The target is 6-carboxy-5,6,7,8-tetrahydropterin synthase from Actinomycetota, possibly just one domain of it. The site spans histidine-rich strands and neighbouring loops that carry both hydrophobic and charged side chains.

Target sequence: MRTRVTRSVAFEAAHQLPWHPGTCRRLHGHHYRFEVTVEGPLDENGIVLDFDVLDEVVRREIVERYDHRYLNDLMDNPTAELIAGAAWKQLEAAGLQLAGLRLWETPDSSVELLP

The starting design is a helical minibinder of 68 residues: DRERLIELALDFYYEIRIFYEKDIELYREMKEIVMALLEKIENGEITEEQVREIFKENYGEYYELLER

Modelled complex:
């Protein structure tokens, strides 16, 4: 049996994609929602990772970096895929054993990253 | 003024987040309104003061719909 725990966080940010043929080439923003999933064995207390600890790491590494920011100042081409990819690297560097990461750019559109 | 436009955009998207959680269709409508306002101010068609006024009026109207 494999055990996974997931924590969700959200933030608002703005970006533009100058190469895009549609409205995305202009300055606009999104309510971004991240789901961060870690996997691991249960510890002596019967948990994979404390949800409050996971929340703290994810908020520090993702929300504090991207919330209320113009993402083009932080990276060259802030597509949902590349934003999620950068977030994955940051969370790994913070010590999380990621089993998955999903980013909703809109209520209906998401990118999922898997190991 | 580019920096000012960016900050205005970020403020508006932050303000409408309540609609995302409570009524996704109203969020979509407010998002379209914000995008249109940003285009108009970027093109010089209206002033920042006018944009803020229009946003406030629309926000208030949509917020009343949340309470129903």
């Amino acid at each position: 049996m494999r055990t996974r725990v997931t924590r969700s966080v959200a933030f608002e940010a703005a970006h533009q994609l100058p190469w895009h043929p549609g409205t995305c080439r202009r300055l606009h923003g999104h309510h971004y929602r991240f789901e961060v999933t870690v996997e691991g064995p249960l510890d002596e207390n019967g948990i994979v990772l404390d949800f409050d600890v996971l929340d703290e790491v994810v908020r520090r590494e993702i929300v504090e970096r991207y919330d209320h920011r113009y993402l083009n100042d932080l990276m060259d081409n802030p597509t949902a895929e590349l934003i999620a990819g950068a977030a994955w690297k940051q969370l790994e560097a913070a010590g999380l054993q990621l089993a998955g990461l999903r980013l909703w750019e809109t209520p209906d559109s998401s990118v999922e990253l898997l190991p | 003024d580019r920096e000012r436009l960016i900050e205005l955009a970020l403020d508006f998207y932050y303000e409408i987040r309540i609609f995302y959680e409570k009524d996704i269709e109203l969020y979509r409508e407010m998002k379209e309104i914000v995008m249109a306002l940003l285009e108009k101010i970027e093109n010089g068609e209206i002033t920042e003061e006018q944009v803020r006024e229009i946003f406030k009026e629309n926000y208030g109207e949509y917020y009343e719909l949340l309470e129903r």

All structures and outcomes here come from computation, and none has been checked at the bench. Each variant edits the incumbent, the best binder so far, and is compared with it.

## E7K and R28K

Q: Binder Glu7, in helix 1, has no steady target contact, while Arg28, in helix 2, forms a salt bridge with target Asp108. What if both become lysine?

A: The variant is predicted to bind far worse and is dropped. It cannot be placed reliably on the target, so the cause is unclear.

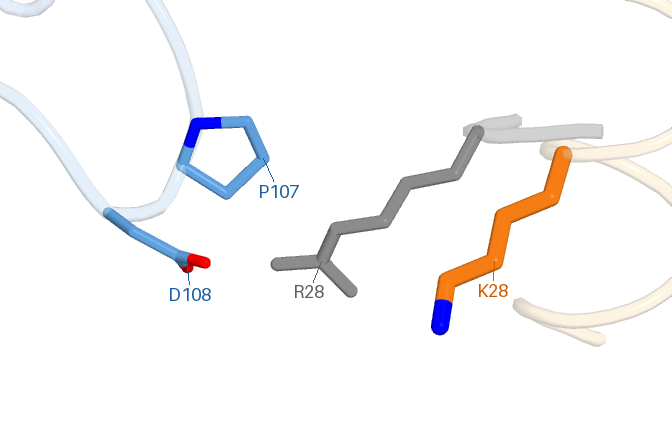
R28K beside target Pro107 and Asp108, with the old side chain gray, the new one orange and target residues blue. In every panel, a dashed line is a polar contact in that particular model; the discussion ignores those that don't recur across predictions.

## R2F

Q: Early in helix 1, binder Arg2 hydrogen-bonds to target Gln16. How does phenylalanine fare?

A: R2F is predicted to be advantageous and is kept. Phe2 rests against target Leu27 and Tyr70, probably burying more hydrophobic surface. Elsewhere, binder Tyr13 gains contact with target Glu12, and binder Asn43 hydrogen-bonds to target Arg26.

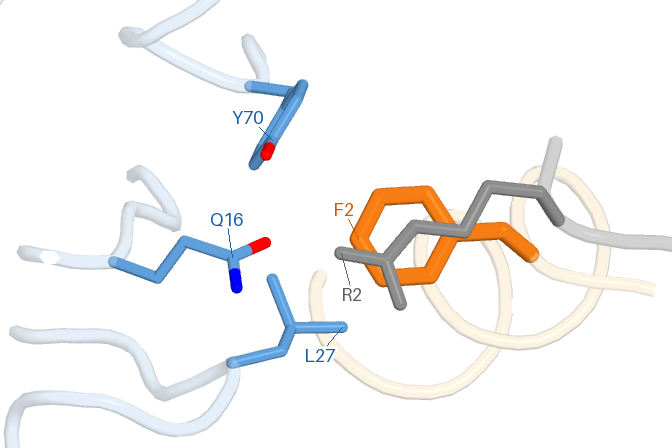
R2F with target Gln16, Leu27 and Tyr70.

## L10N and E39D

Q: Binder Leu10, in helix 1, nestles among target Ala13, Ala14, His68 and Arg69. Binder Glu39, in helix 2, pairs with target Arg26. What do asparagine and aspartate do?

A: Together they are predicted to be very damaging, and the incumbent stays. No dependable binding arrangement emerges. Polar asparagine may suit the leucine's niche poorly, or the shorter aspartate may struggle to reach its partner.

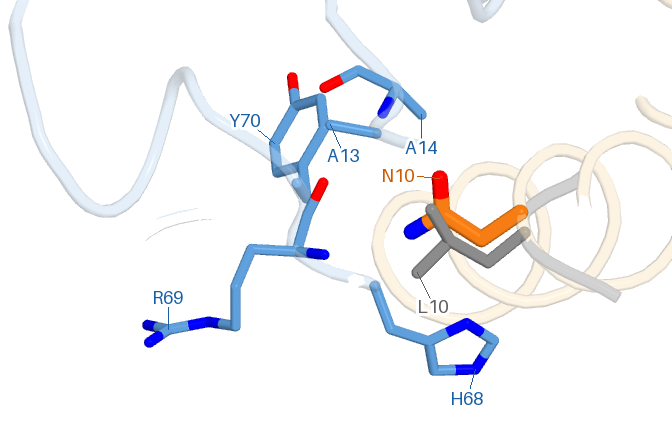
L10N overlaid on the earlier design's pose, with target Ala13, Ala14, His68, Arg69 and Tyr70.

## E21Y and R28K

Q: Binder Glu21, in helix 1, has no steady partner. Binder Arg28 touches target Pro107 and bridges to Asp108. What happens with tyrosine and lysine?

A: This variant is predicted to bind better and becomes the incumbent. Tyr21 lies against target His31 and hydrogen-bonds to it, while Lys28 preserves the arginine's contacts. The new ring is a plausible source of the gain, though its effect is not isolated. The result also casts suspicion on E7K in the first variant.

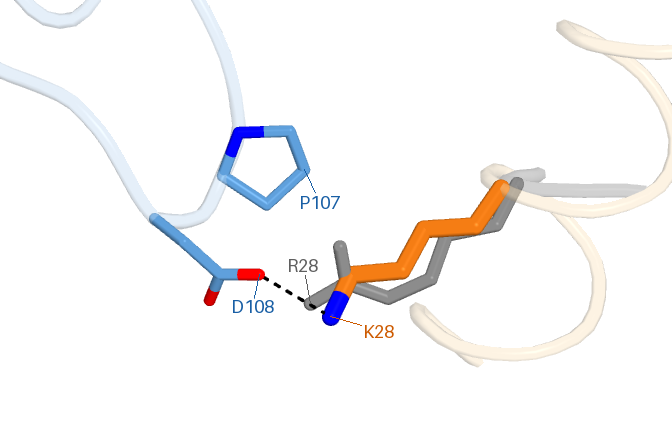
R28K with target Pro107 and Asp108.

## E39I

Q: Binder Glu39 lies along target Arg26 and forms a salt bridge with it. What does isoleucine do here?

A: It is predicted to bind far worse and is discarded. Ile39 still touches the arginine but cannot pair with its charge, the likely cause. Some helix 1 contacts also shift.

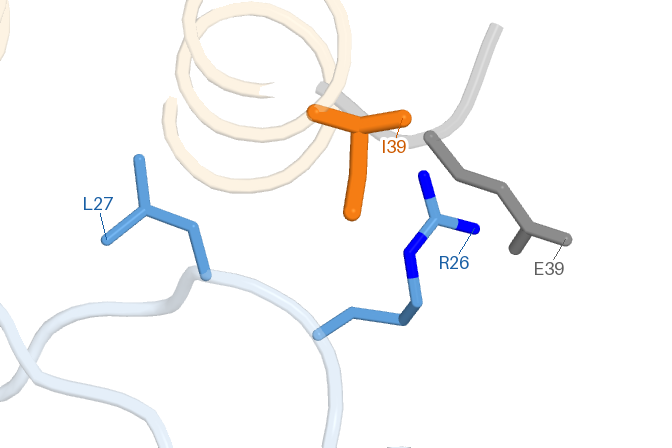
E39I with target Arg26 and Leu27.

## R17Q and Y20H

Q: In helix 1, binder Arg17 touches target Glu12, and binder Tyr20 meets target His31 and Pro107. How do glutamine and histidine compare?

A: The pair is predicted to be severely damaging and is left behind. Losing a positive charge near the glutamate or shrinking the ring could matter, but the modelled placement is too uncertain to tell.

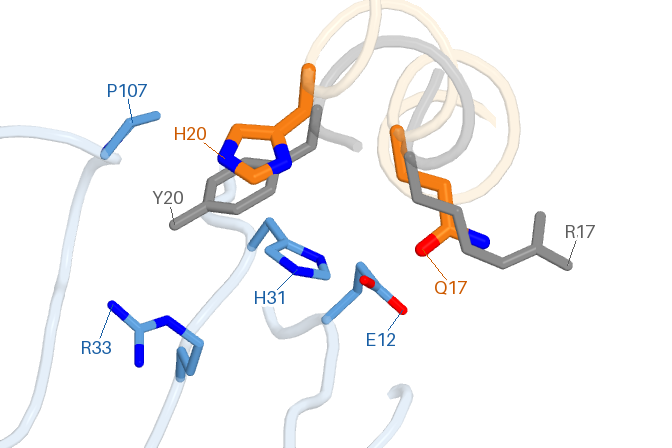
R17Q and Y20H with target Glu12, His31, Arg33 and Pro107.

## Y13M and R17S

Q: Binder Tyr13, in helix 1, sits against target His28 and Gly29, hydrogen-bonding to the glycine's backbone. Binder Arg17 touches target Glu12. What if they become methionine and serine?

A: The variant is predicted to bind worse, so the incumbent stands. Met13 touches target Glu12, Gly29 and His30, and Ser17 meets target His31. The tyrosine's hydrogen bond disappears, as does one from binder Tyr27 to the target His31 backbone, which may explain the decline.

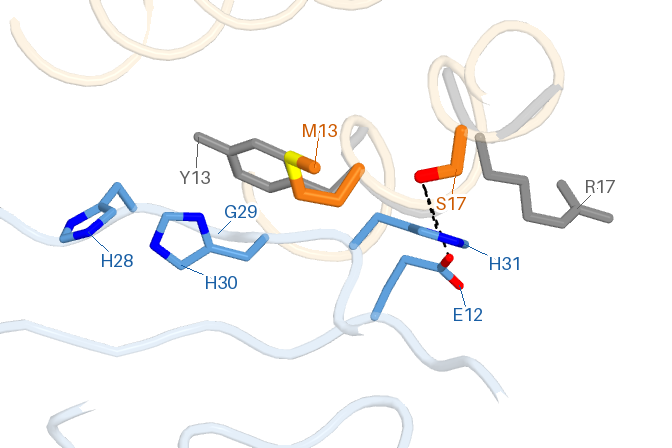
Y13M and R17S with target Glu12, His28, Gly29, His30 and His31.

## K28E and Y59F

Q: Binder Lys28 touches target Pro107 and pairs with Asp108, while binder Tyr59, in helix 3, has no steady contact. What follows from glutamate and phenylalanine?

A: These edits are predicted to be very damaging, and neither is kept. Neither new residue steadily engages the target, and helix 1 contacts rearrange. Charge reversal is the likelier culprit, since it removes a salt bridge.

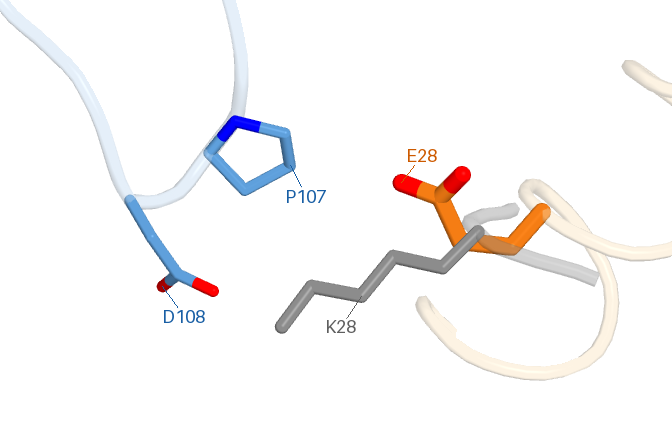
K28E with target Pro107 and Asp108.

## I24V and M35D

Q: In helix 2, binder Ile24 leans on target Pro107, and binder Met35 only grazes target Thr23. How do valine and aspartate fare?

A: The result is predicted to bind better, and both edits carry forward. Val24 retains the proline contact, while Asp35 just brushes target His28. Binder Tyr27 now presses against target His31. Binder Lys31 rests on target His30, trading its hydrogen bond there for one to the Gly29 backbone. Helix 2 may sit more snugly, but neither edit can be credited alone.

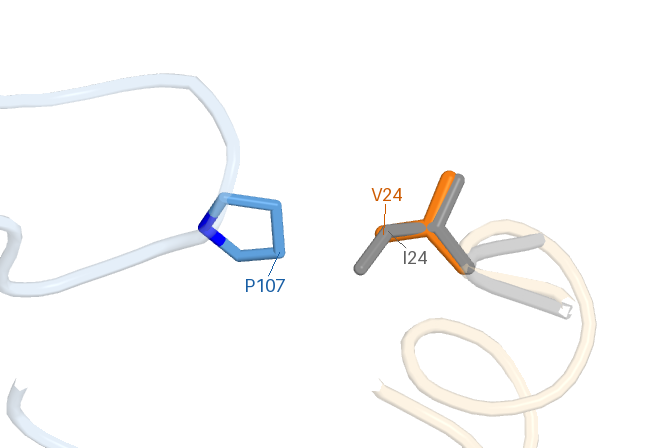
I24V with target Pro107.

## F2Q and E53K

Q: Binder Phe2 covers target Leu27 and Tyr70, whereas binder Glu53, in helix 3, has no steady partner. What do glutamine and lysine change?

A: They are predicted to be damaging and are set aside. Neither makes a lasting target contact, so losing the ring's packing is the likely reason.

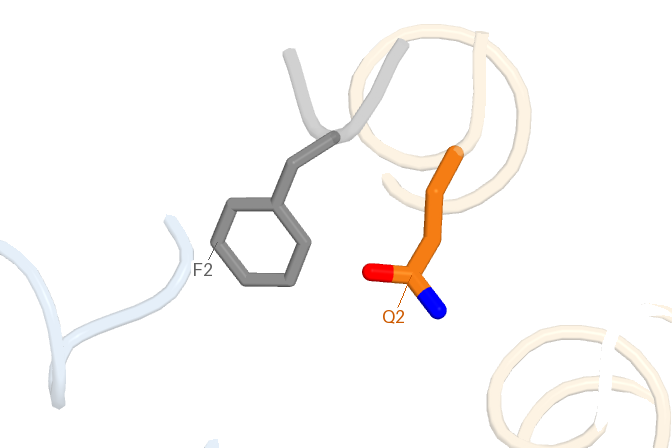
F2Q, with the old binder overlaid on the new pose and no target residue close enough to draw.

## L65E

Q: Binder Leu65, in helix 3, makes no steady target contact. What if it becomes glutamate?

A: L65E is predicted to be tolerated, with essentially no change, and the incumbent stays. Glu65 also leaves the target alone, as expected of a position outside the interface.

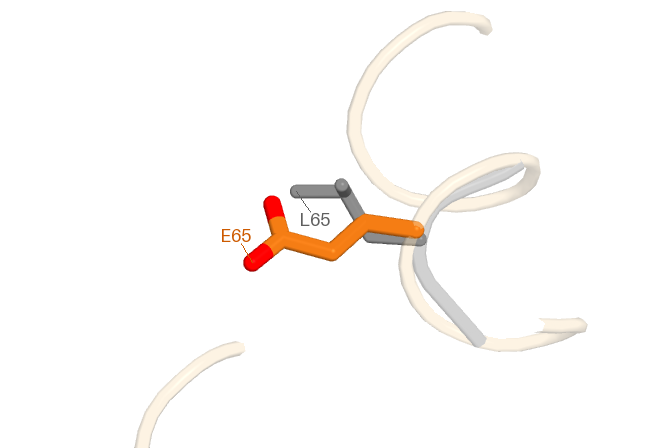
L65E, with no target residue close enough to draw.

## E39I on the updated helix

Q: With Val24 and Asp35 now in the binder, its Glu39 still pairs with target Arg26. How does isoleucine fare in this setting?

A: Again it is predicted to bind worse, though less drastically, and is rejected. Contact with the arginine survives without the salt bridge, which again suggests that the charge matters.

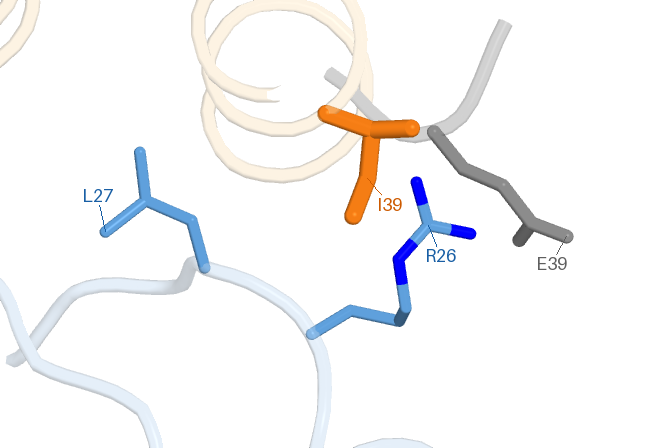
E39I beside target Arg26 and Leu27.

## D1N and F2Q

Q: Binder Asp1, in the opening loop, has no steady partner, and Phe2 lies against target Leu27 and Tyr70. What about asparagine and glutamine?

A: The variant is predicted to bind worse and is dropped. Neither new residue holds a target contact, and nearby packing shifts. Both variants containing F2Q point to the lost ring as the probable cause.

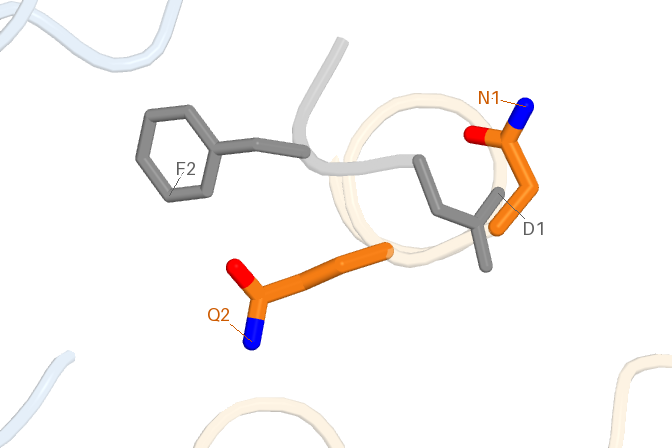
D1N and F2Q, with the old binder overlaid on the new pose and no target residue within drawing range.

## Y13M and L38V

Q: Binder Tyr13 touches target Glu12, His28 and Gly29, hydrogen-bonding to the glycine's backbone. Binder Leu38, in helix 2, skims target Leu27. What happens with methionine and valine?

A: The combination is predicted to be damaging and is not adopted. Val38 remains marginal, while Met13 meets target Glu12, Gly29 and His30. The same hydrogen bonds vanish as with the earlier Y13M, suggesting that packing cannot replace the tyrosine's hydroxyl.

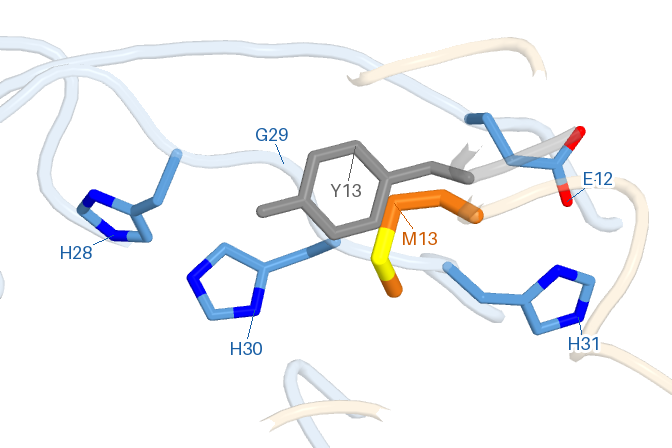
Y13M with target Glu12, His28, Gly29, His30 and His31.

## F2I and K28E

Q: Binder Phe2 contacts target Leu27 and Tyr70, and binder Lys28 contacts target Pro107 and Asp108. How do isoleucine and glutamate compare?

A: This variant is predicted to bind far worse, leaving the incumbent in place. Ile2 finds no steady contact despite being hydrophobic. Glu28 touches the proline but brings a negative charge near target Asp108. Lost packing and repulsion may both contribute.

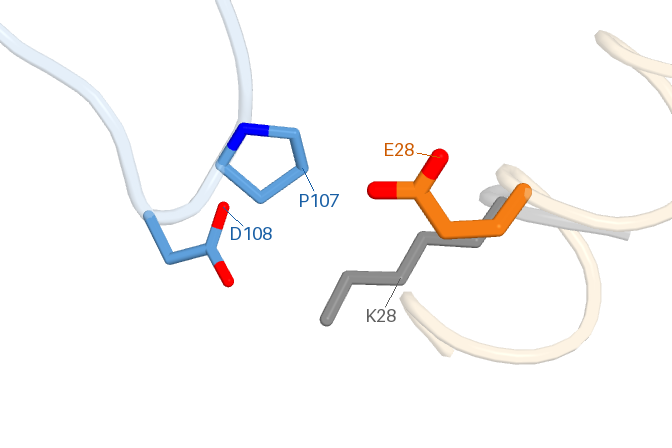
K28E beside target Pro107 and Asp108.

## F2K and L10M

Q: Binder Phe2 rests on target Leu27 and Tyr70, and binder Leu10 on target Ala13, Ala14, His68 and Arg69. What do lysine and methionine bring?

A: They are predicted to be severely damaging and are discarded. On the target, Lys2 reaches only Tyr70, while Met10 exchanges Arg69 for Glu12. Binder Tyr27 also loses its hold on target His31. Poorer hydrophobic fit at either edited position could be responsible.

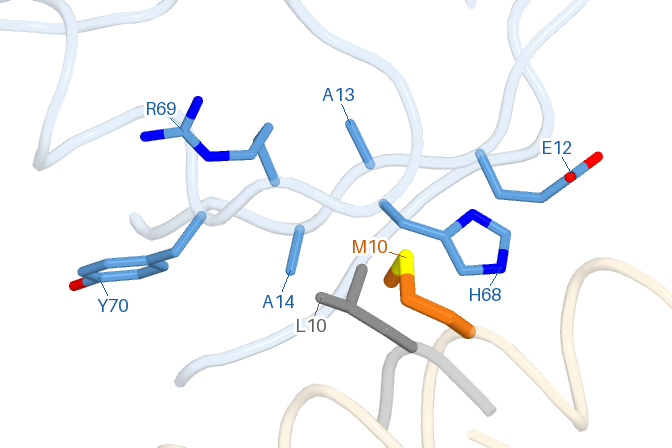
L10M with target Glu12, Ala13, Ala14, His68, Arg69 and Tyr70.

## What the target wants

The best design carries R2F, E21Y, I24V, R28K and M35D, and is predicted to bind far better than the start, with a confidently modelled interface.

Final sequence: DFERLIELALDFYYEIRIFYYKDVELYKEMKEIVDALLEKIENGEITEEQVREIFKENYGEYYELLER

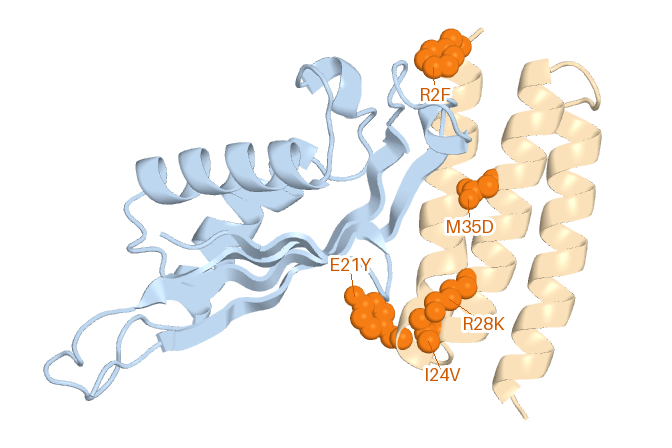
The final complex, with the target pale blue, the binder pale orange and side chains that differ from the start as orange spheres.

The predictions favor an interface built from helices 1 and 2. At one end, binder Phe2 joins Leu5 and Ile6 over the target's Leu27 and Tyr70 patch, while binder Leu10 fills the niche beside target Ala13 and Ala14.

Along the strands, they favor tyrosines that both pack and hydrogen-bond: binder Tyr13 at target Gly29, and binder Tyr21 and Tyr27 at target His31. Binder Arg17 and Lys31 add contacts nearby, and binder Tyr20 and Val24 rest on target Pro107.

They also favor complementary charges, with lysine or arginine at binder position 28 facing target Asp108, and glutamate at position 39 facing target Arg26.

The clearest thing to avoid is replacing binder Glu39 with a hydrophobic residue such as isoleucine. Paired edits also argue, less directly, against an acid at binder position 28, a nonaromatic residue at 2, methionine at 13, and disturbing Leu10, Arg17 or Tyr20.